# An antibody Fv against a YruB-family glutaredoxin-like protein

The target is a bacterial glutaredoxin-like protein of the YruB family.

Target sequence: MEKVVVYSSDTCPYCVAAKDFLKENKVDFVEKNVTTDTEARNELIEKGYRGVPVIVVGDEEIVGFDKPRLESLLNL

Starting Fv: VH: QVQLQESGPGLVKPSQTLSLTCSFSGFSFSTSGAGIGWIRQPSGKGLEWLAHIASIDHKDYNPSLKSRLTISKDTSKNQVSLKITSVTAADTAVYFCAHVDYFENNFEYWGQGTLVTVSS VL: DIQMTQSTSSLSASVGDRVTITCRASQSIFDQLNWYQQKPGKAVKLLIYYADELQSGVPSRFSGSGSGTDYTLTISSLQQEDFATYFCQQALSLPYTFGQGTKLEIK

In silico complex, binder last:
């Protein structure tokens, strides 16, 4: 089972959409909310990103809620 | 290029509903991360965020005005509308629409603004 | 709501000057800070996002810095077209809020 991590924020409707998509497809994920979590924010910056969502599936990083790519990586 | 233009009535009487339209081009609502927001500026004052709508039809409103605001979109016309009910002189302002970049979390491109005066 | 304060409402400067405009948030905003330029009758222009990222097409004389609650916009060598009003805006939480603006005027 691939590990799925979602970097999100409190003001991000596309982050809500991504999380809802994963829940509807019964995919477990860990949320890292960058609004107040300094470690999560630092992880995101270290990866080279300045925005959310960023969805990590195993070794792959999806920038934004790219639904077709997420479906492909999750075999959905 | 992203282009936005506001249109509005110019003059509205107190207690009426103010209707504004943002016509836009140069981006697609089918792409994640896109939206349209409304910001206003009363004369001699700063900017006040009113509302925004995401391409996925998610809406957010400024809580101080939420009971009077309605934002909606018409994707077939590339337009977003804002309605403000029960207007008073305090709603006199220049109204801007702007392209919202939800990924980087900013108002990336703005229209020129349209002045709305509430006067009897 | 997060209040944004620009303590200087107006600032006079000459072409070629180095100009610094400050902005303070009522709580830590984790670099979720944008800077905008406004000229009368013109579309507002995004200059800086995420505290220090320069928007595409903005001259490199503009830079942003700061962290936590305290943020700064710097214009390293003021040009004639830079006379405008500058606003900071927090993007951490709704409602989005703006500073009152700093009007940069010709000395």

Every structure and effect reported here is computed, not measured.

## The heavy-chain loops at Pro13 and Tyr14

The first round makes the CDR-H2 edit H:Ile56→Trp, under which interaction with the target is predicted to be disfavoured. (H: and L: mark the binder's heavy and light chains, each numbered sequentially; target residues have no prefix.) H:Ile56 lies against Pro13 and Tyr14 on a target helix, whereas the variant cannot be placed reliably. The indole may be too bulky for this site. The starting design remains the baseline.

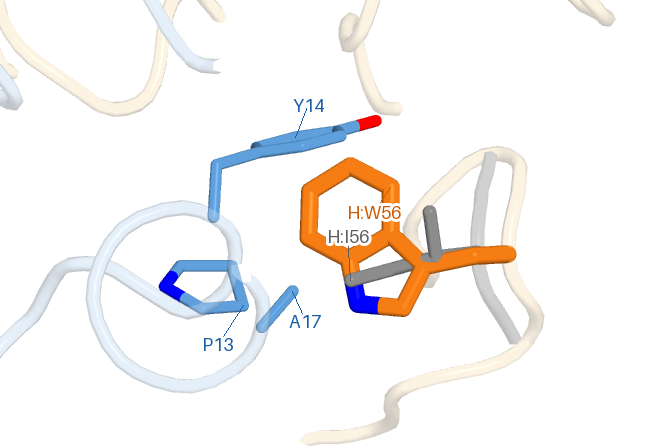
H:Ile56→Trp overlaid on the baseline pose near Pro13, Tyr14 and Ala17, with the old side chain in gray, the new one in orange and target residues in blue. Each close-up shows one of several predicted models, with close polar atoms joined by dashes; some don't hold up in repeat predictions, and the text doesn't count them.

The predicted outcome of combining H:Ser55→Arg, H:Ile56→Thr and L:Leu92→Asp is a large loss of engagement. In the baseline, H:Ser55 hydrogen-bonds to Tyr14, H:Ile56 covers Pro13 and Tyr14, and L:Leu92 in CDR-L3 touches Thr35. The variant's binding geometry is uncertain. Making two nonpolar contacts polar could be costly, but no edit can be singled out.

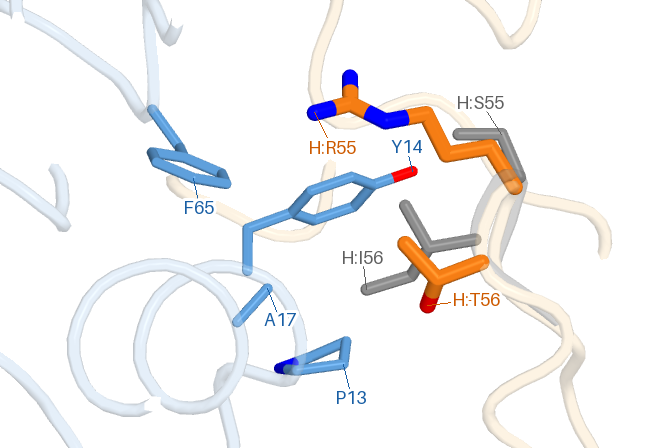
H:Ile56→Thr and H:Ser55→Arg overlaid on the baseline pose, with Pro13, Tyr14, Ala17 and Phe65.

In our computational screen, H:Ile56→Leu is predicted to weaken binding greatly. Leucine matches isoleucine in size and hydrophobicity, yet the fit against Pro13 and Tyr14 gives way to an ill-defined complex. Together with the tryptophan result, this suggests that the particular shape of isoleucine matters.

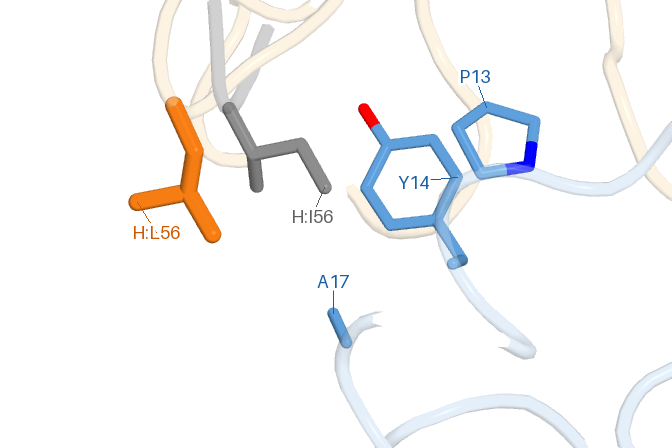
H:Ile56→Leu overlaid on the baseline pose, with Pro13, Tyr14 and Ala17.

With H:Tyr102→Thr in CDR-H3, the binder is expected to grip the target far less well. The tyrosine also rests on Pro13 and Tyr14, and the variant has no dependable placement. Proline and tyrosine rings are good partners for an aromatic face, which a short, branched threonine probably cannot replace.

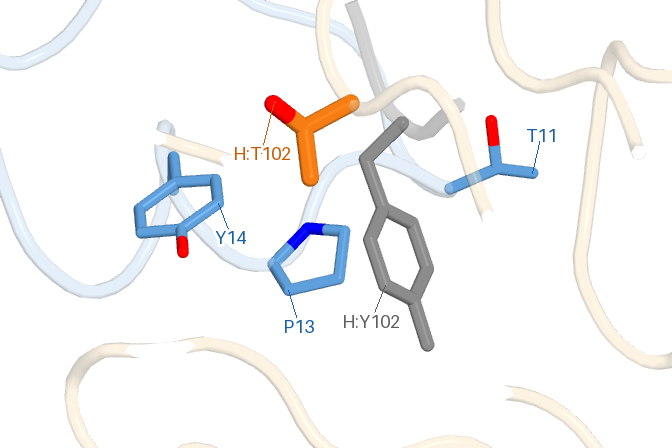
H:Tyr102→Thr beside Thr11, Pro13 and Tyr14.

## The light chain at Arg41 and Arg50, and the Pro13 flank

Under H:Tyr102→Trp, L:Tyr50→Leu and L:Leu92→Pro together, the modelled interaction is disfavoured. L:Tyr50, in CDR-L2, hydrogen-bonds to Arg41 and lies against Arg41, Ile45 and Arg50; a leucine side chain cannot supply that bond. The other edits enlarge the ring at Pro13 and Tyr14 and constrain the backbone near Thr35. With the variant's orientation unresolved, their separate effects are unknown.

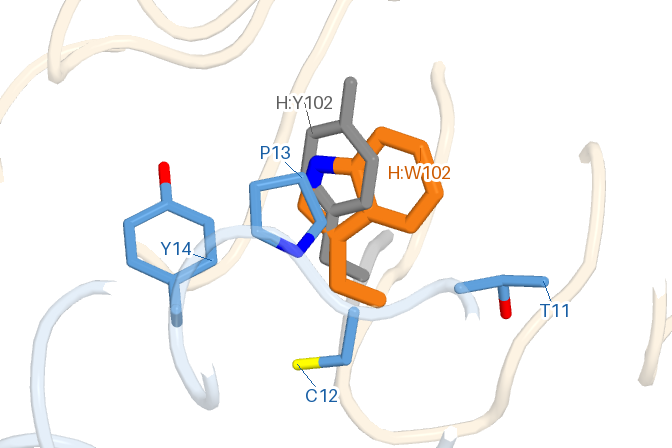
H:Tyr102→Trp beside Thr11, Cys12, Pro13 and Tyr14.

The computed outcome of L:Tyr50→Glu alone is a large loss of engagement. An acid might seem suited to a site between Arg41 and Arg50, but no well-defined complex emerges. The tyrosine ring probably offers a broad surface to both arginines and to nonpolar Ile45, a role that complementary charge does not fill.

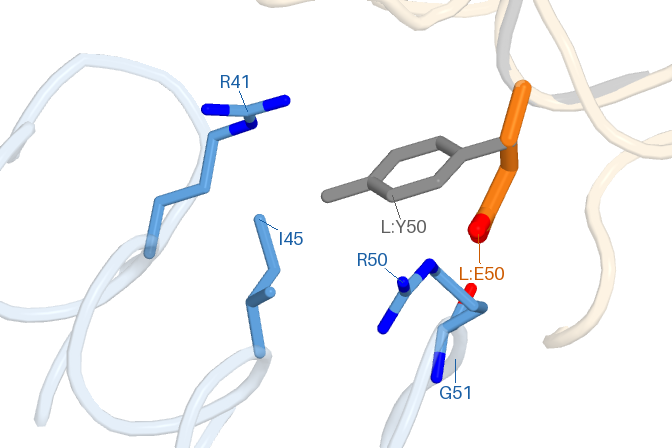
L:Tyr50→Glu overlaid on the baseline pose, with Arg41, Ile45, Arg50 and Gly51.

In the next round, L:Leu92→Glu is predicted to strengthen binding. The position exchanges its contact with Thr35, in a target loop, for a salt bridge to the helical Arg41. This apparently outweighs the loss of the hydrogen bonds between L:Tyr50 and Arg41 and between the backbones of H:Phe103 and Val52. Glutamate reaches farther than the aspartate tried earlier, although the accompanying edits in that round prevent a direct comparison. L:Glu92 enters the baseline.

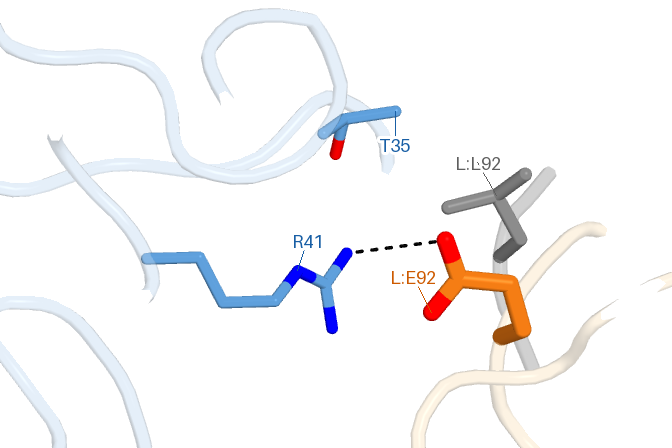
L:Leu92→Glu beside Thr35 and Arg41.

With H:Ser55→Asn, H:His58→Asp and L:Gln32→Asn, the binder's predicted grip is far worse. Beforehand, H:Ser55 hydrogen-bonds to Tyr14, H:His58 leans on Pro13 and L:Gln32 in CDR-L1 only grazes Arg50; afterwards, the binder's position is uncertain. A carboxylate against the nonpolar proline is one possible cause, though it is not tested alone.

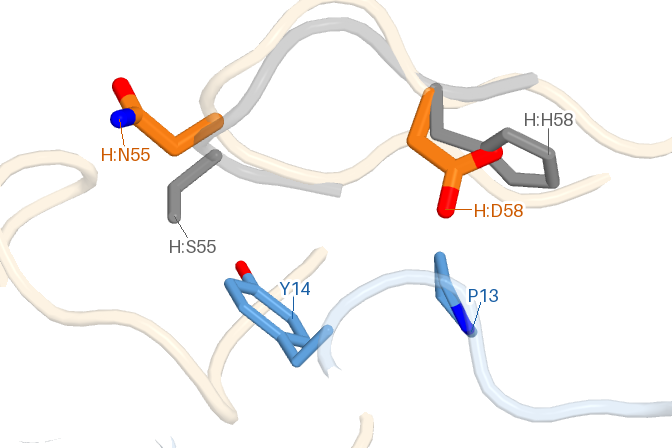
H:Ser55→Asn and H:His58→Asp overlaid on the baseline pose, with Pro13 and Tyr14.

Under H:Asp60→Tyr, H:Glu104→His and L:Ser93→Lys, interaction is predicted to be favoured. Neither acidic residue has a lasting contact with the target, whereas H:Tyr60 in CDR-H2 reaches Pro13 and H:His104 in CDR-H3 settles against Arg50. L:Ser93 just brushes Thr11, and the lysine finds no consistent partner.

Elsewhere, H:His58 meets Val16, L:Tyr50 packs against Ile45, and H:Phe103 recovers its backbone hydrogen bond with Val52, while a salt bridge between L:Asp52 and Arg50 disappears. The new rings plausibly widen the interface, but the gain belongs to the set. All three edits are carried forward.

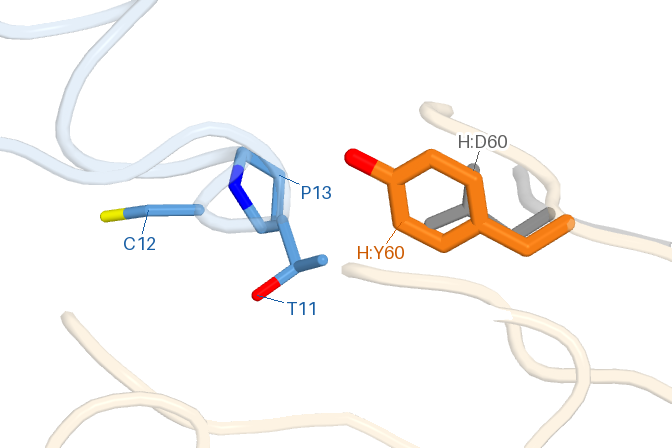
H:Asp60→Tyr beside Thr11, Cys12 and Pro13.

## CDR-H3 between Tyr14 and the Val52 surface

The predicted outcome of H:Tyr102→Ile is a large loss of engagement. Isoleucine still touches Pro13 and Tyr14. H:Ser32 in CDR-H1 loses its hydrogen bond to the Phe65 backbone and contacts Tyr14 instead, while L:Leu94 gains contact with Thr11. These shifts do not readily explain so large an effect; a branched side chain may simply fit the same partners less closely than a flat ring.

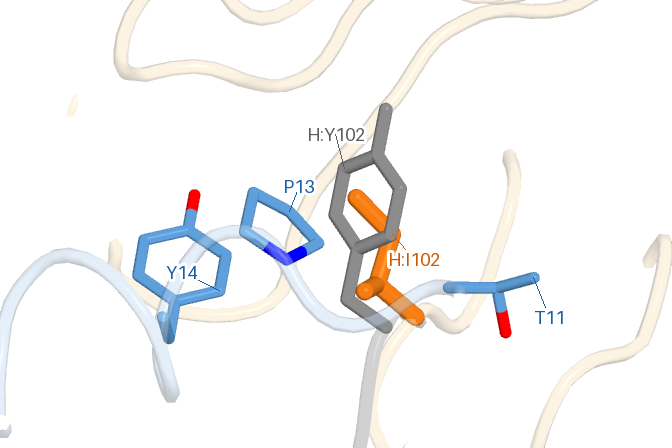
H:Tyr102→Ile beside Thr11, Pro13 and Tyr14.

In the screen, H:Tyr102→Ala is predicted to weaken binding. The methyl group stays in touch with Tyr14 but no longer reaches Pro13. The penalty is milder than for isoleucine, or for threonine on the earlier baseline, so lost bulk is unlikely to be the whole explanation. Branching at the β-carbon may carry its own cost here.

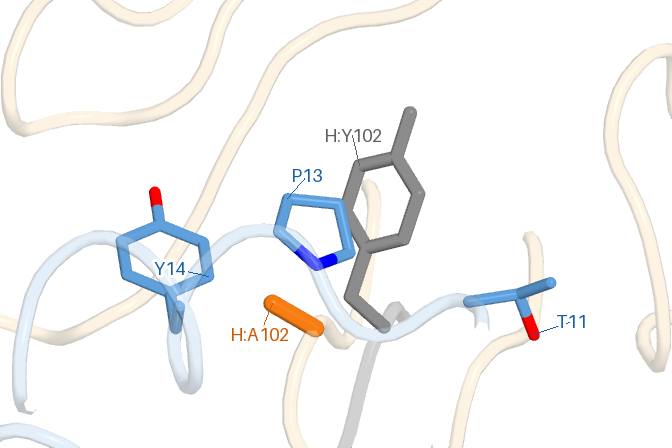
H:Tyr102→Ala beside Thr11, Pro13 and Tyr14.

With H:Ser32→Gly, H:Ser55→Thr and H:Phe103→Met, the modelled binder holds the target far less well. H:Phe103 spans the loop residues Gly51, Val52, Pro53 and Gly64 and the strand residues Val54 and Val63. Methionine keeps only Gly51, Val52 and Val63, and lacks the backbone bond to Val52. H:Gly32 gives up the bond to Phe65, whereas H:Thr55 preserves the hydrogen bonding to Tyr14.

Arg50 also changes partners, gaining a salt bridge to L:Asp31 and hydrogen bonds to L:Tyr50 but losing its packing with H:His104 and L:Glu53, and L:Tyr50 leaves Ile45. Reduced nonpolar coverage is a plausible cause, though this round does not isolate it.

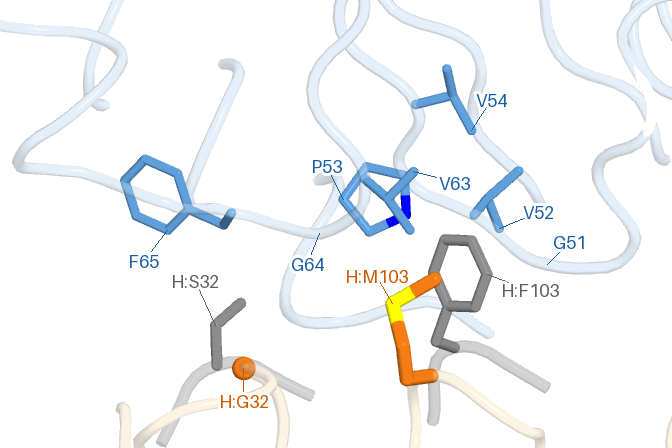
H:Phe103→Met and H:Ser32→Gly, with Gly51 to Val54 and Val63 to Phe65.

Under H:Ala34→Leu, H:Phe103→Asp and L:Phe30→Tyr, the computed interaction is disfavoured. H:Leu34 in CDR-H1 retains the backbone hydrogen bond to Tyr14, and L:Tyr30 in CDR-L1 stays against Arg41. H:Asp103, however, only skims Gly51 and Gly64, as might be expected of a small charged group on a nonpolar surface. Arg50 bonds to L:Asp31 and L:Gln32 and again loses its packing with H:His104 and L:Glu53, as does Ile45 with L:Tyr50. The contacts do not explain why this set costs less than the preceding one.

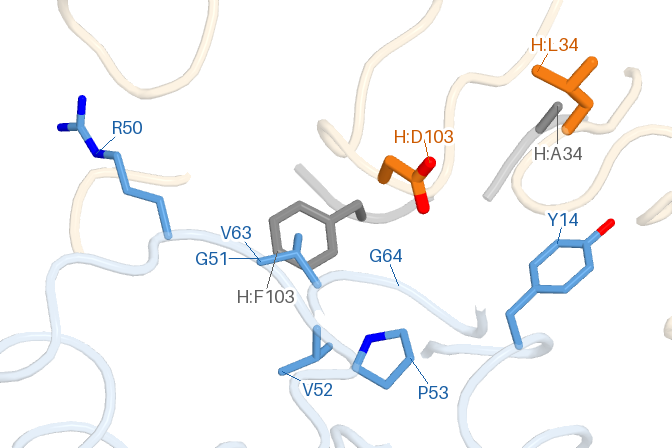
H:Phe103→Asp and H:Ala34→Leu, with Tyr14, Arg50 to Pro53, Val63 and Gly64.

The predicted outcome of H:Tyr102→Phe is improved engagement. The ring remains against Pro13 and Tyr14, and the only other change is the loss of the bond from H:Ser32 to Phe65, so no new contact accounts for the gain. One inference is that the site suits a six-membered ring but offers the hydroxyl too little to repay its removal from water. H:Phe102 joins the baseline.

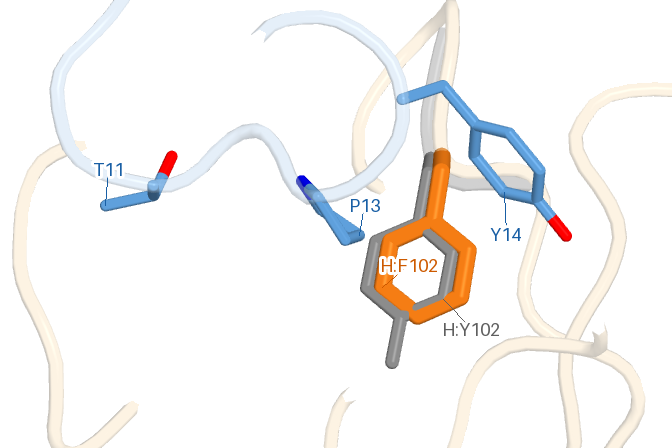
H:Tyr102→Phe beside Thr11, Pro13 and Tyr14.

Screened on its own, H:Phe103→Met is predicted to weaken binding greatly. Contacts with Pro53, Val54 and Gly64 vanish, along with the backbone bond to Val52, and L:Tyr50 parts from Ile45. A flexible hydrophobic chain appears unable to cover this surface as the rigid ring does. The edit could therefore account for much of the loss in the earlier combination that contains it.

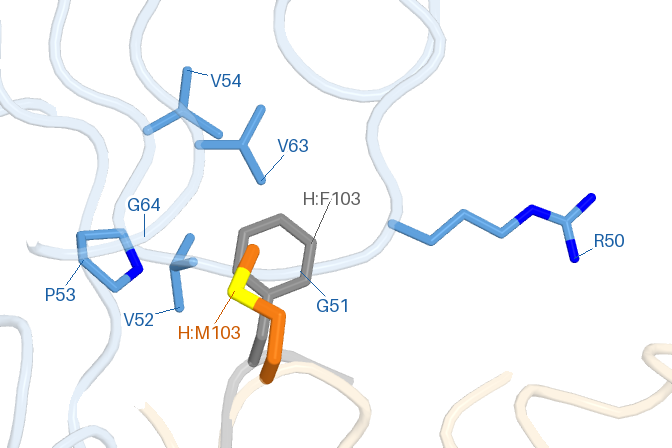
H:Phe103→Met, with Arg50 to Val54, Val63 and Gly64.

## CDR-H2 beside Tyr14

With H:Ser55→Leu, the binder is expected to grip the target about as well as before. The side-chain hydrogen bond to Tyr14 goes, the backbone one persists, and H:Ser32 regains its bond to Phe65. The serine hydroxyl thus seems either dispensable or compensated for. The baseline keeps H:Ser55.

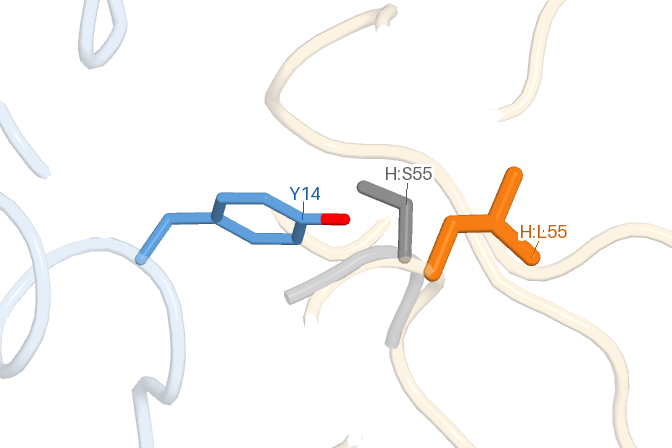
H:Ser55→Leu beside Tyr14.

Under H:Ala54→Arg, H:Ser55→Phe and L:Phe30→His, interaction is predicted to be strongly disfavoured. In the baseline, the small H:Ala54 sits against Pro13 and Tyr14, H:Ser55 bonds to Tyr14 and L:Phe30 rests on Arg41. The variant yields no trustworthy arrangement. Adjacent bulky residues may crowd the helix, but the light-chain edit could also contribute, and none is retained.

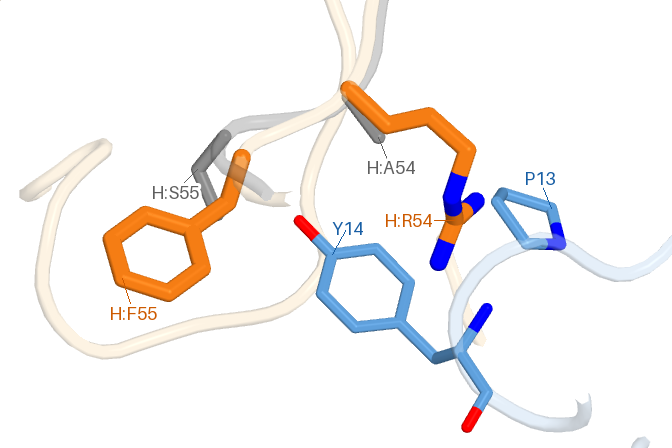
H:Ala54→Arg and H:Ser55→Phe overlaid on the baseline pose, with Pro13 and Tyr14.

## The interface as a whole

The best design carries H:Asp60→Tyr, H:Tyr102→Phe, H:Glu104→His, L:Leu92→Glu and L:Ser93→Lys. Its interface is modelled with confidence, and it is predicted to bind far better than the starting Fv.

Final Fv: VH: QVQLQESGPGLVKPSQTLSLTCSFSGFSFSTSGAGIGWIRQPSGKGLEWLAHIASIDHKYYNPSLKSRLTISKDTSKNQVSLKITSVTAADTAVYFCAHVDFFHNNFEYWGQGTLVTVSS VL: DIQMTQSTSSLSASVGDRVTITCRASQSIFDQLNWYQQKPGKAVKLLIYYADELQSGVPSRFSGSGSGTDYTLTISSLQQEDFATYFCQQAEKLPYTFGQGTKLEIK

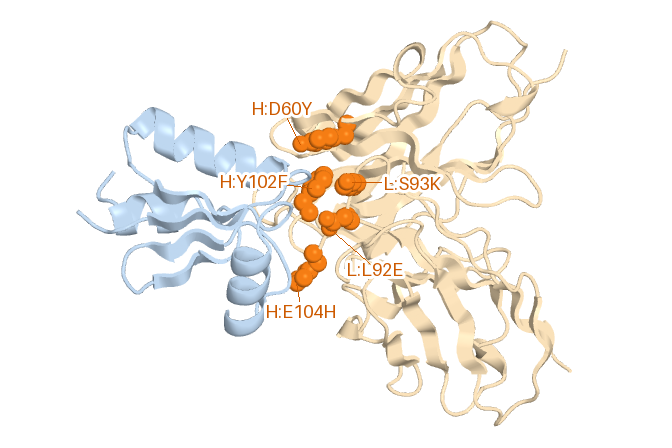
The final complex, with the target in pale blue, the binder in pale orange and the side chains that differ from the start as orange spheres.

At Pro13 and Tyr14, the predictions favour a closely fitted, largely nonpolar enclosure. The unsubstituted ring of H:Phe102 and the branched shape of H:Ile56 are preferred to every alternative tried. H:Ala54, H:His58 and H:Tyr60 complete the enclosure, although they are varied only in combinations. Tyr14 also hydrogen-bonds to the backbones of H:Ala34 and H:Ser55, and the latter position tolerates leucine.

On the surface around Val52 and Val63, the predictions favour the broad aromatic side chain of H:Phe103, with its backbone paired to Val52. Around the arginines, they favour an acid where it can form a salt bridge, as L:Glu92 does with Arg41, but a ring at L:Tyr50, against Ile45 and Arg50. L:Phe30, L:Glu53 and H:His104 add contacts there whose individual value is untested.

The edits to avoid, on these predictions, are small or β-branched residues in place of H:Phe102, leucine or tryptophan for H:Ile56, methionine for H:Phe103 and glutamate for L:Tyr50. The combined edits argue more tentatively against acids in place of H:His58 or H:Phe103, and against enlarging H:Ala54 and H:Ser55 together.